# Designing an antibody Fv against a Catenulispora acyl carrier protein

Target, the acyl carrier protein from Catenulispora: MADLTYEDLVSILVEKFAVQPELIRPGITFGDLEIDSLFLVELLLVVEREVQAAIPDDAISAQDTLERAVDIVREQVTAAGTR

Starting binder, with heavy and light chains each numbered sequentially: VH: QVQLQESGPGLVKPSETLSLTCTVSGGSVSSRKVYLGWIRQPPGKGLEWIGSIVHGRITNYNPSLKSRVTISVDTSKNQFSLKMNSMTAADTAVYYCARLDLQFLDPDVTFGFSLFQYWGQGTLVTVSS VL: QSALTQPPSVSGAPGQRVAISCTGSSANTGGILSIHWYQQLPRTAPKLLIYGSSNRASGVPDRFSGSQSGTSASLVITGLQPEDEADYFCQSFLLKEKLPVFGTGTKVTVL

Predicted starting complex, target first:
């Protein structure tokens, strides 16, 4: 299973979702970047492909920080790998 | 093979509510990775996106229509629906239902949720007294 | 002031190459990313032709190809055939408006 880093998430946002890199700063939320629940559906699909694990639709919301989202994804990857 | 078919009235009076249903075969409307949408085309004109629903609950509507539009899913009948209030002559158009299976997306595609892979045949709705 | 502008018509003889442009404005950063193309035969529904700028949908002949540079995209038909006579629409997403938009449409006529 692949791991998701903060840098990986930033790269996805910039390269695939056209987020301006200068807007990304510590503690910024998806909502601050104008990424709503619809955009999060597609973002999670990209993340799921990256980590090769399913992520629940409601695991991440627009109120989450990018750092928190990385933690949540890692928790889901660990849970998918548990027995 | 996925197929979509629109059904509903061909004639609607001004100020009344349009109700259209799209019946889907060959694929579930409740799959978490499916976008379902409605698009219309006024006679002799281009295509206008009305709205979409994903995972049966996340809706996105054209801002110019948002106050009048509701899209919903009926999983028991494998259908999804469009309701549009306060119809006027300007709403006369062919109405299409459409579908995207999100897993269809190549990883290099950006903002694929606007894309429609499968279309119904369309149904003409005329708004007239 | 359409977000995606196409020529109203193009024409060619059988066997020729035609190209259809789709030109957008990206005054909104990231407003037009991937361009998709649909074919609409007379009195029929649109059919997905090209997605993600250059990917052919299932069953689409390789004489159809797409490309994109910035906010400008092109659909090329080589070896033009009579059955290619149709309306062609590009489509993209305006990021700031959060709005899927279709281009103005191009009628291809086979002479």
């Amino acid at each position: 299973m692949a791991d998701l880093t903060y840098e990986d998430l930033v790269s996805i946002l910039v390269e695939k979702f056209a987020v301006q890199p200068e807007l990304i700063r510590p503690g910024i939320t998806f909502g601050d970047l104008e990424i709503d629940s619809l955009f999060l559906v597609e973002l999670l699909l990209v993340v799921e492909r990256e980590v090769q694990a399913a992520i629940p639709d409601d695991a991440i919301s627009a109120q989450d920080t990018l750092e928190r989202a990385v933690d949540i994804v890692r928790e889901q990857v660990t849970a998918a790998g548990t027995r | 093979q996925v197929q979509l078919q629109e059904s509903g009235p061909g004639l609607v009076k001004p100020s009344e509510t349009l109700s259209l249903t799209c019946t889907v075969s060959g694929g579930s409307v409740s799959s978490r990775k499916v976008y379902l949408g409605w698009i219309r085309q006024p006679p002799g004109k281009g295509l206008e996106w009305i709205g979409s629903i994903v995972h049966g609950r996340i809706t996105n509507y054209n801002p110019s229509l948002k106050s009048r539009v509701t899209i919903s899913v009926d999983t028991s009948k494998n259908q999804f629906s469009l309701k549009m209030n306060s119809m006027t002559a300007a709403d006369t158009a062919v109405y299409y239902c459409a579908r995207l299976d999100l897993q269809f997306l190549d990883p290099d595609v950006t903002f694929g949720f606007s894309l429609f892979q499968y279309w119904g045949q369309g149904t003409l709705v005329t708004v007239s007294s | 002031q359409s977000a995606l502008t196409q020529p109203p018509s193009v024409s060619g003889a059988p066997g020729q190459r035609v190209a259809i442009s789709c030109t957008g404005s990206s005054a909104n950063t990231g407003g037009i990313l991937s361009i998709h193309w649909y074919q609409q035969l007379p009195r029929t529904a649109p059919k997905l032709l090209i997605y993600g700028s250059s990917n052919r949908a299932s069953g689409v002949p390789d004489r159809f190809s797409g490309s994109q540079s910035g906010t400008s995209a092109s659909l090329v038909i080589t070896g033009l055939q009579p059955e290619d006579e149709a309306d062609y629409f590009c489509q993209s997403f305006l990021l700031k408006e959060k709005l899927p938009v279709f281009g103005t449409g191009t009628k291809v006529t086979v002479l």

All structures here, and all verdicts on whether binding rises, falls or holds, are computed rather than measured.

## Step 1

The mutations are heavy L105D, D106A and G112K. L105 and D106 graze target R49, and the G112 backbone hydrogen-bonds to target E42. Is the variant predicted to bind more strongly or more weakly than the starting sequence?

Result: Neither, so the parent sequence stays. K112 keeps the backbone bond and rests against E42, D105 still grazes R49, and A106 loses touch. Heavy H55 gains target V41 while heavy F113 loses target F39, so small changes may cancel.

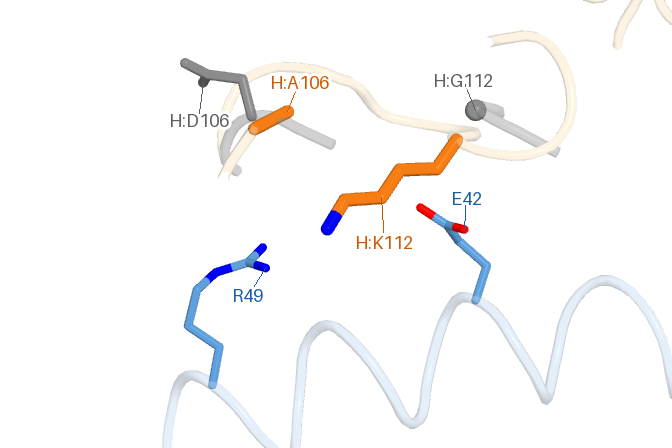
Heavy G112K and D106A near target E42 and R49, with old side chains gray, new ones orange and the target blue. Here and below, any dashes link polar atoms that lie close in one sampled model; the text counts only contacts that most of the models share.

## Step 2

Heavy F104D alters a residue with no lasting target contact. Light K98R replaces a lysine that salt-bridges to target D36 and lies against F39. Would the modelled binder bind better or worse?

Result: Better, and this becomes the parent sequence. R98 keeps those contacts and hydrogen-bonds to the target E34 backbone, heavy Y35 gains target V41, and D104 makes no contact. Arginine's extra hydrogen-bond donors may help, though neither mutation is tested alone.

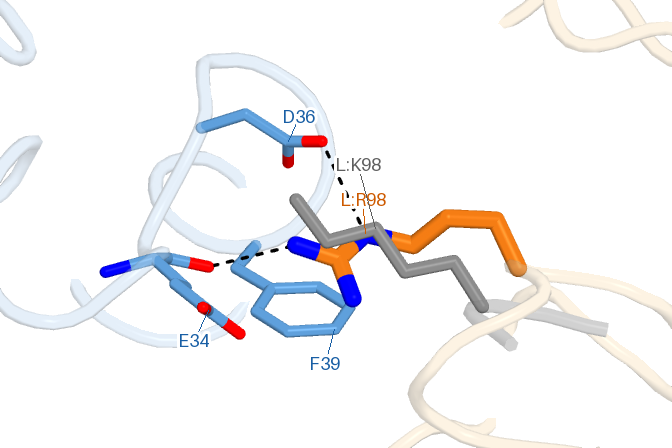
Light K98R with target E34, D36 and F39.

## Step 3

Light A57P changes a CDR-L2 residue that does not engage the target. Is predicted binding tightened or loosened?

Result: Seemingly neither, and the mutation is not kept. Proline makes no contact either, which probably explains the indifference.

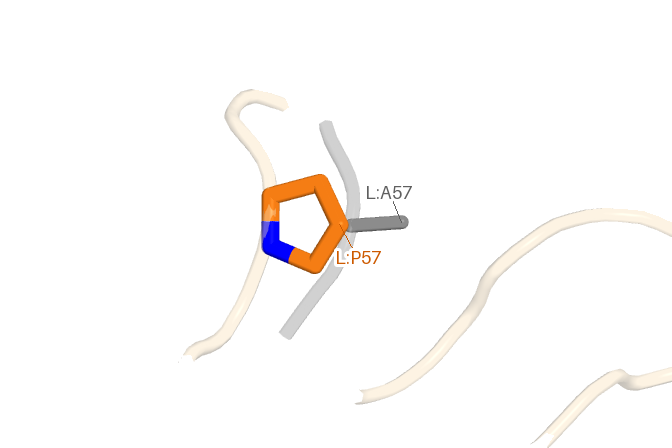
Light A57P, with no target residue close enough to draw.

## Step 4

Heavy P107F replaces a CDR-H3 proline that brushes target K16 and R49. Does the variant gain or lose predicted affinity?

Result: It gains, and becomes the parent sequence. F107 itself has no stable contact, but neighbouring heavy D108 switches its salt bridge from K16 to R49 and packs there, while heavy Y35 leaves V41. The benefit is probably indirect: removing proline's backbone constraint may let the loop settle differently.

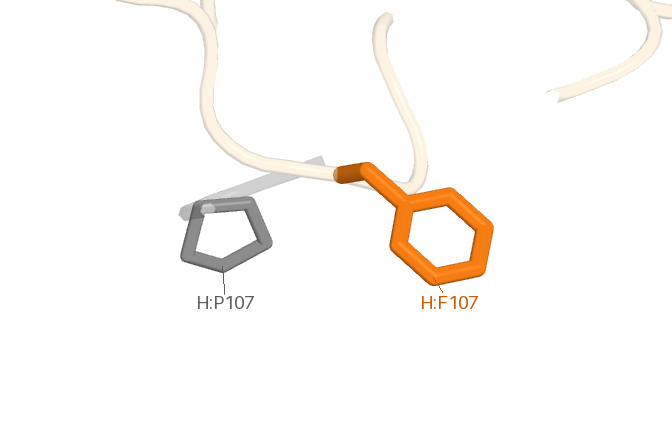
Heavy P107F, with the old binder laid onto the new pose and no target residue close enough to draw.

## Step 5

The mutations are heavy R32K, heavy F111H and light L95P. R32 salt-bridges to target E48 and D57 and bonds to the I55 backbone. F111 lies against target F17, F39 and E42, its backbone bonding to E42, while L95 covers target F17, A18 and F39. Is there any predicted binding penalty?

Result: Yes, and the parent sequence stays. K32 only skims D57, and P95 only skims F39. H111 retains F17 and bonds to E42 and the K16 backbone, but loses F39. Lost salt bridges and lost hydrophobic contact could both contribute.

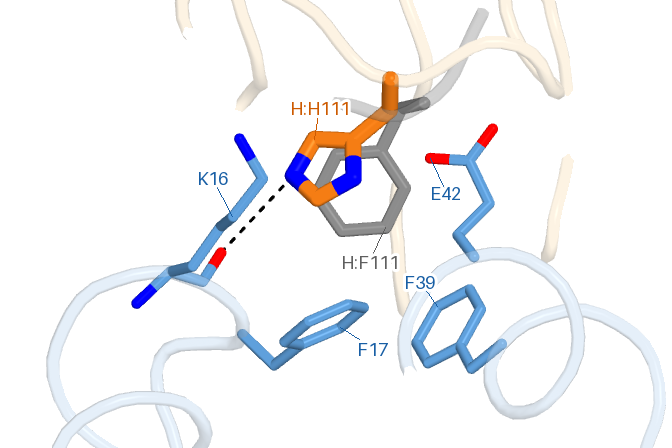
Heavy F111H with target K16, F17, F39 and E42.

## Step 6

Heavy I58S replaces a CDR-H2 isoleucine nestled against target L38 and V41. Should this variant be expected to bind worse than the parent sequence?

Result: Yes, worse, so it is dropped. S58 loses both contacts, and despite some new packing elsewhere, light F93 leaves target F39 and heavy R32 loses its I55 bond. Serine is probably too small and polar to cover this hydrophobic stretch of helix.

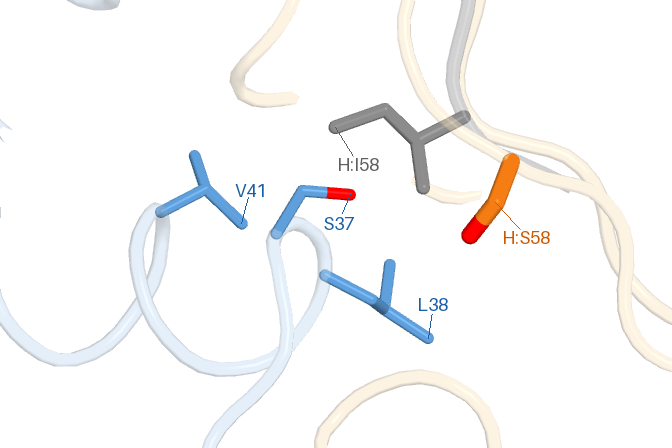
Heavy I58S with target S37, L38 and V41.

## Step 7

Heavy F113W comes with light F93L and L95P. F113 contacts target L38 and E42, F93 contacts F39, and L95 spans F17, A18 and F39. Is the variant a stronger or weaker predicted binder?

Result: Much weaker, and the parent sequence stands. W113 keeps its partners, but L93 and P95 disengage, and heavy F111 and light R98 also lose F39. Uncovering that aromatic ring is a likely cause, though no single mutation can be blamed.

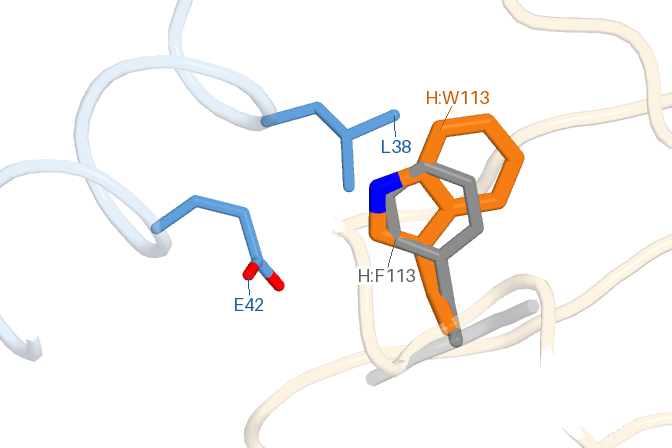
Heavy F113W with target L38 and E42.

## Step 8

Light L95R puts a charge in place of the CDR-L3 leucine touching target F17, A18 and F39. Would predicted binding be better or worse?

Result: Worse, so leucine stays. R95 keeps F39 and hydrogen-bonds to the target F17 and L33 backbones, but no longer packs against F17 or A18. Heavy D108 also swings from R49 back to K16. The new polar bonds apparently do not repay these losses.

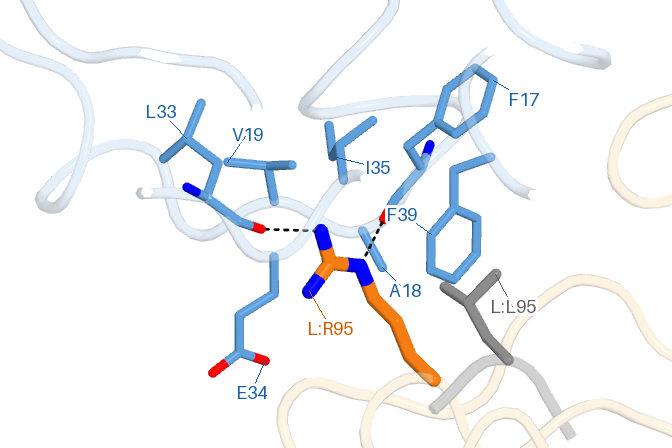
Light L95R with target F17, A18, L33 and F39 among the surrounding residues.

## Step 9

The mutations are heavy Y35R, R57Y and D108T. Y35 packs with and hydrogen-bonds to target E42, R57 salt-bridges to target D57, and D108 pairs with target R49. Is modelled binding tightened or loosened?

Result: Greatly loosened, by the look of it, and the variant is discarded. It cannot be placed reliably on the target, so its contacts offer no explanation. Disturbing several polar anchors together may be too much.

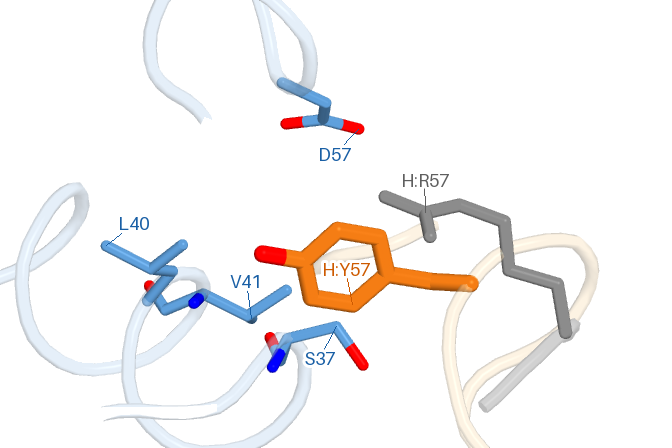
Heavy R57Y near target S37, L40, V41 and D57, with the variant laid onto the earlier design's pose.

## Step 10

Heavy L105E and S114K add charges at CDR-H3 positions that make no regular contact with the target. Is predicted affinity gained or lost?

Result: Much is lost, and neither mutation is kept. E105 grazes target R49 and K114 salt-bridges to target E42, but heavy Y35 loses its hold on E42 and heavy D108 its packing with R49. The new charges may simply compete with established partners.

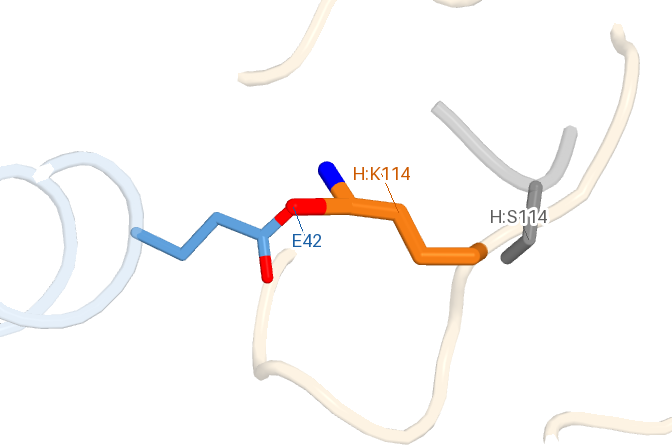
Heavy S114K with target E42.

## Step 11

Heavy G112N adds a side chain to the glycine whose backbone bonds to target E42. Does this carry a predicted penalty?

Result: It does, so glycine stays. The backbone bond survives, but packing is lost between heavy Y35 and E42 and between heavy D108 and target R49. Asparagine may unsettle its neighbours. Size alone is a doubtful explanation, since lysine is tolerated here alongside the other mutations of step 1.

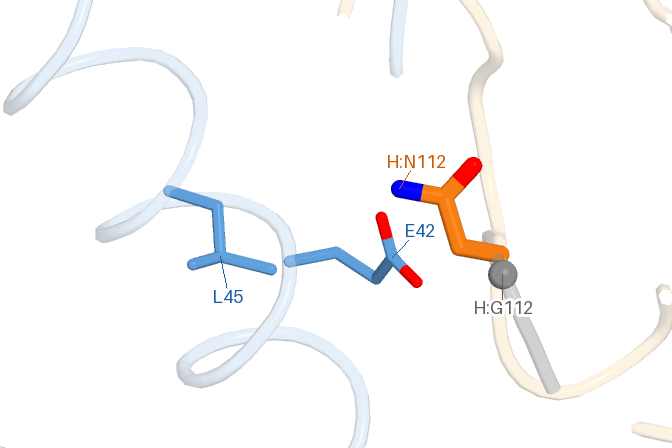
Heavy G112N with target E42 and L45.

## Step 12

Heavy F111K replaces the ring that meets target F17, F39 and E42. Is the variant expected to bind worse than the parent sequence?

Result: Yes, far worse, and it is set aside. K111 holds no lasting contact, and even the backbone bond to E42 goes. A flexible, charged side chain probably cannot replace a nonpolar ring among these phenylalanines, even with an acid nearby.

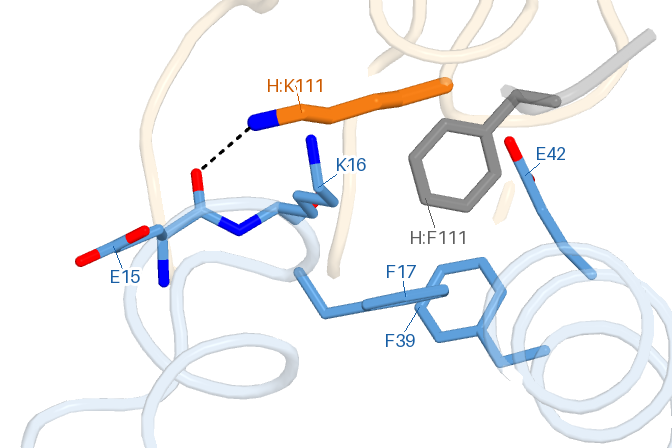
Heavy F111K with target E15, K16, F17, F39 and E42.

## Step 13

Heavy F111Y adds a hydroxyl to that same ring against target F17, F39 and E42. Is the predicted binder stronger or weaker?

Result: Weaker, so phenylalanine stays. Y111 keeps F39 and the backbone bond, but stops packing against F17 and E42. Together with the histidine and lysine variants, this suggests that the site prefers a wholly nonpolar ring.

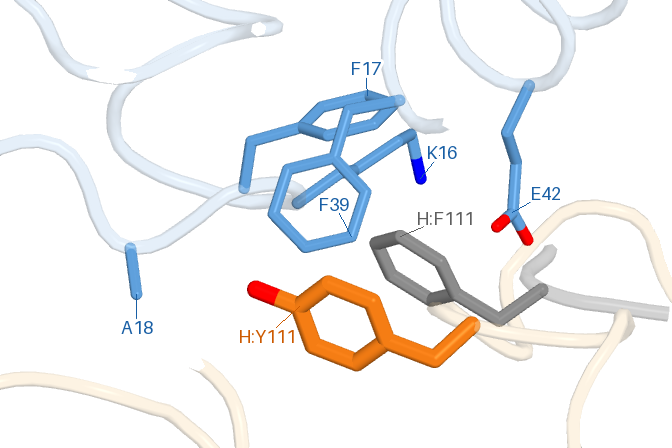
Heavy F111Y with target K16, F17, A18, F39 and E42.

## Step 14

Heavy L102F enlarges a residue that grazes target L45. Light R98F replaces the arginine engaging target D36, F39 and the E34 backbone. Would the model bind better or worse?

Result: Far worse, and the parent sequence is retained. F102 lies against L45 and R49 and bonds to R49 through its backbone, while F98 meets L38 and F39. However, the D36 salt bridge and E34 bond vanish, and light F93 leaves F39. Those losses plausibly outweigh the added packing, though the mutations are not separated.

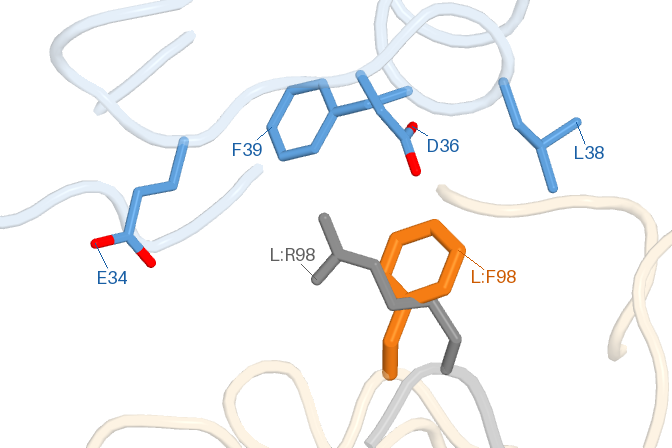
Light R98F with target E34, D36, L38 and F39.

## Step 15

Heavy I58H comes with light L95I and R98Y. I58 touches target L38 and V41, L95 touches F17, A18 and F39, and R98 engages E34, D36 and F39. Is predicted binding tightened or loosened?

Result: Sharply loosened, it appears, so none is kept. H58 loses L38, I95 and light F93 lose F39, and Y98 retains only F39. As in step 14, an aromatic ring cannot supply arginine's salt bridge, but thinner packing may matter as well.

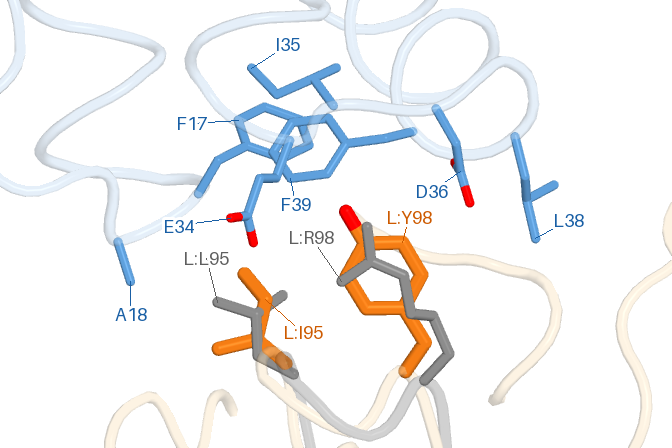
Light R98Y and L95I with target F17, A18, E34, D36 and F39 among the surrounding residues.

## Step 16

The mutations are heavy R57K, heavy I58Y and light I32G. R57 salt-bridges to target D57, I58 sits against target L38 and V41, and I32 does not engage the target. Does the variant gain or lose predicted affinity?

Result: It gains, and all three are carried forward. Y58 lies against S37 and V41, heavy K33 gains a salt bridge to target E48, and neither K57 nor G32 holds a contact. Tyrosine's broad ring may cover this helix better than serine or histidine, but its share of the gain is unknown.

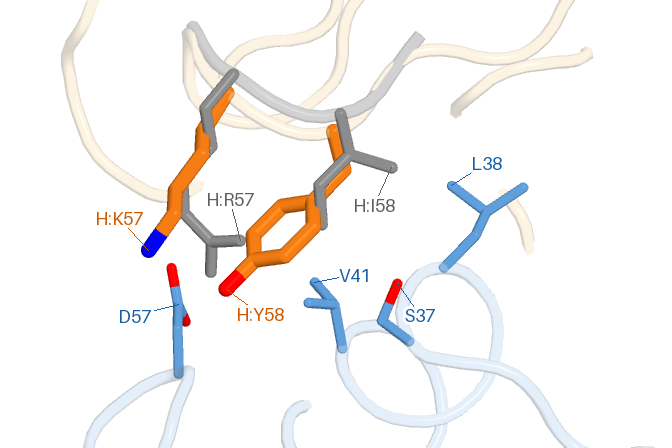
Heavy I58Y and R57K with target S37, L38, V41 and D57.

## What the predictions favor

The best design overall comes from step 16: VH: QVQLQESGPGLVKPSETLSLTCTVSGGSVSSRKVYLGWIRQPPGKGLEWIGSIVHGKYTNYNPSLKSRVTISVDTSKNQFSLKMNSMTAADTAVYYCARLDLQDLDFDVTFGFSLFQYWGQGTLVTVSS VL: QSALTQPPSVSGAPGQRVAISCTGSSANTGGGLSIHWYQQLPRTAPKLLIYGSSNRASGVPDRFSGSQSGTSASLVITGLQPEDEADYFCQSFLLKERLPVFGTGTKVTVL

It carries heavy R57K, I58Y, F104D and P107F, and light I32G and K98R. It is predicted to bind far better than the start, with moderate confidence in the modelled interface.

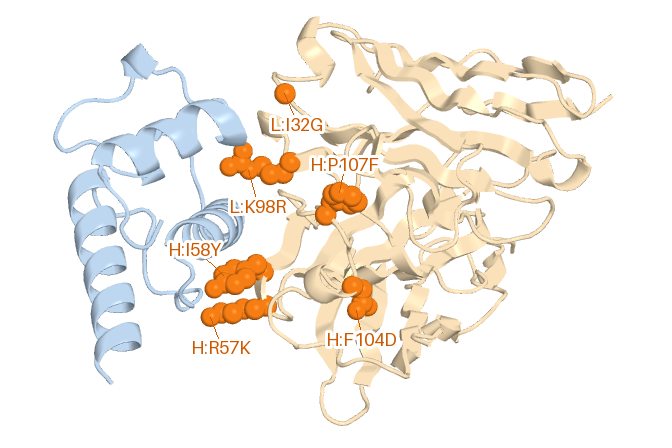
The final complex, with the target pale blue, the binder pale orange and side chains that differ from the start as orange spheres.

The predictions favor nonpolar cover for target F17, A18 and F39, supplied by phenylalanine at heavy 111 and leucine at light 95. Beside them, heavy F113 covers L38 and F39, and a large side chain such as tyrosine at heavy 58 covers V41.

Around this core they favor complementary polar groups: light R98 for target D36 and the E34 backbone, heavy R32 and K33 for E48, R32 also for D57, and heavy D108, in a loop without proline at 107, for R49. Target E42 is served by heavy Y35 and the CDR-H3 backbone. Much of this polar evidence comes from combined mutations.

The predictions argue against polar replacements at heavy 111 or light 95, serine at heavy 58, asparagine at heavy 112, and combinations that uncover F39, remove the D36 salt bridge or displace heavy Y35 from E42.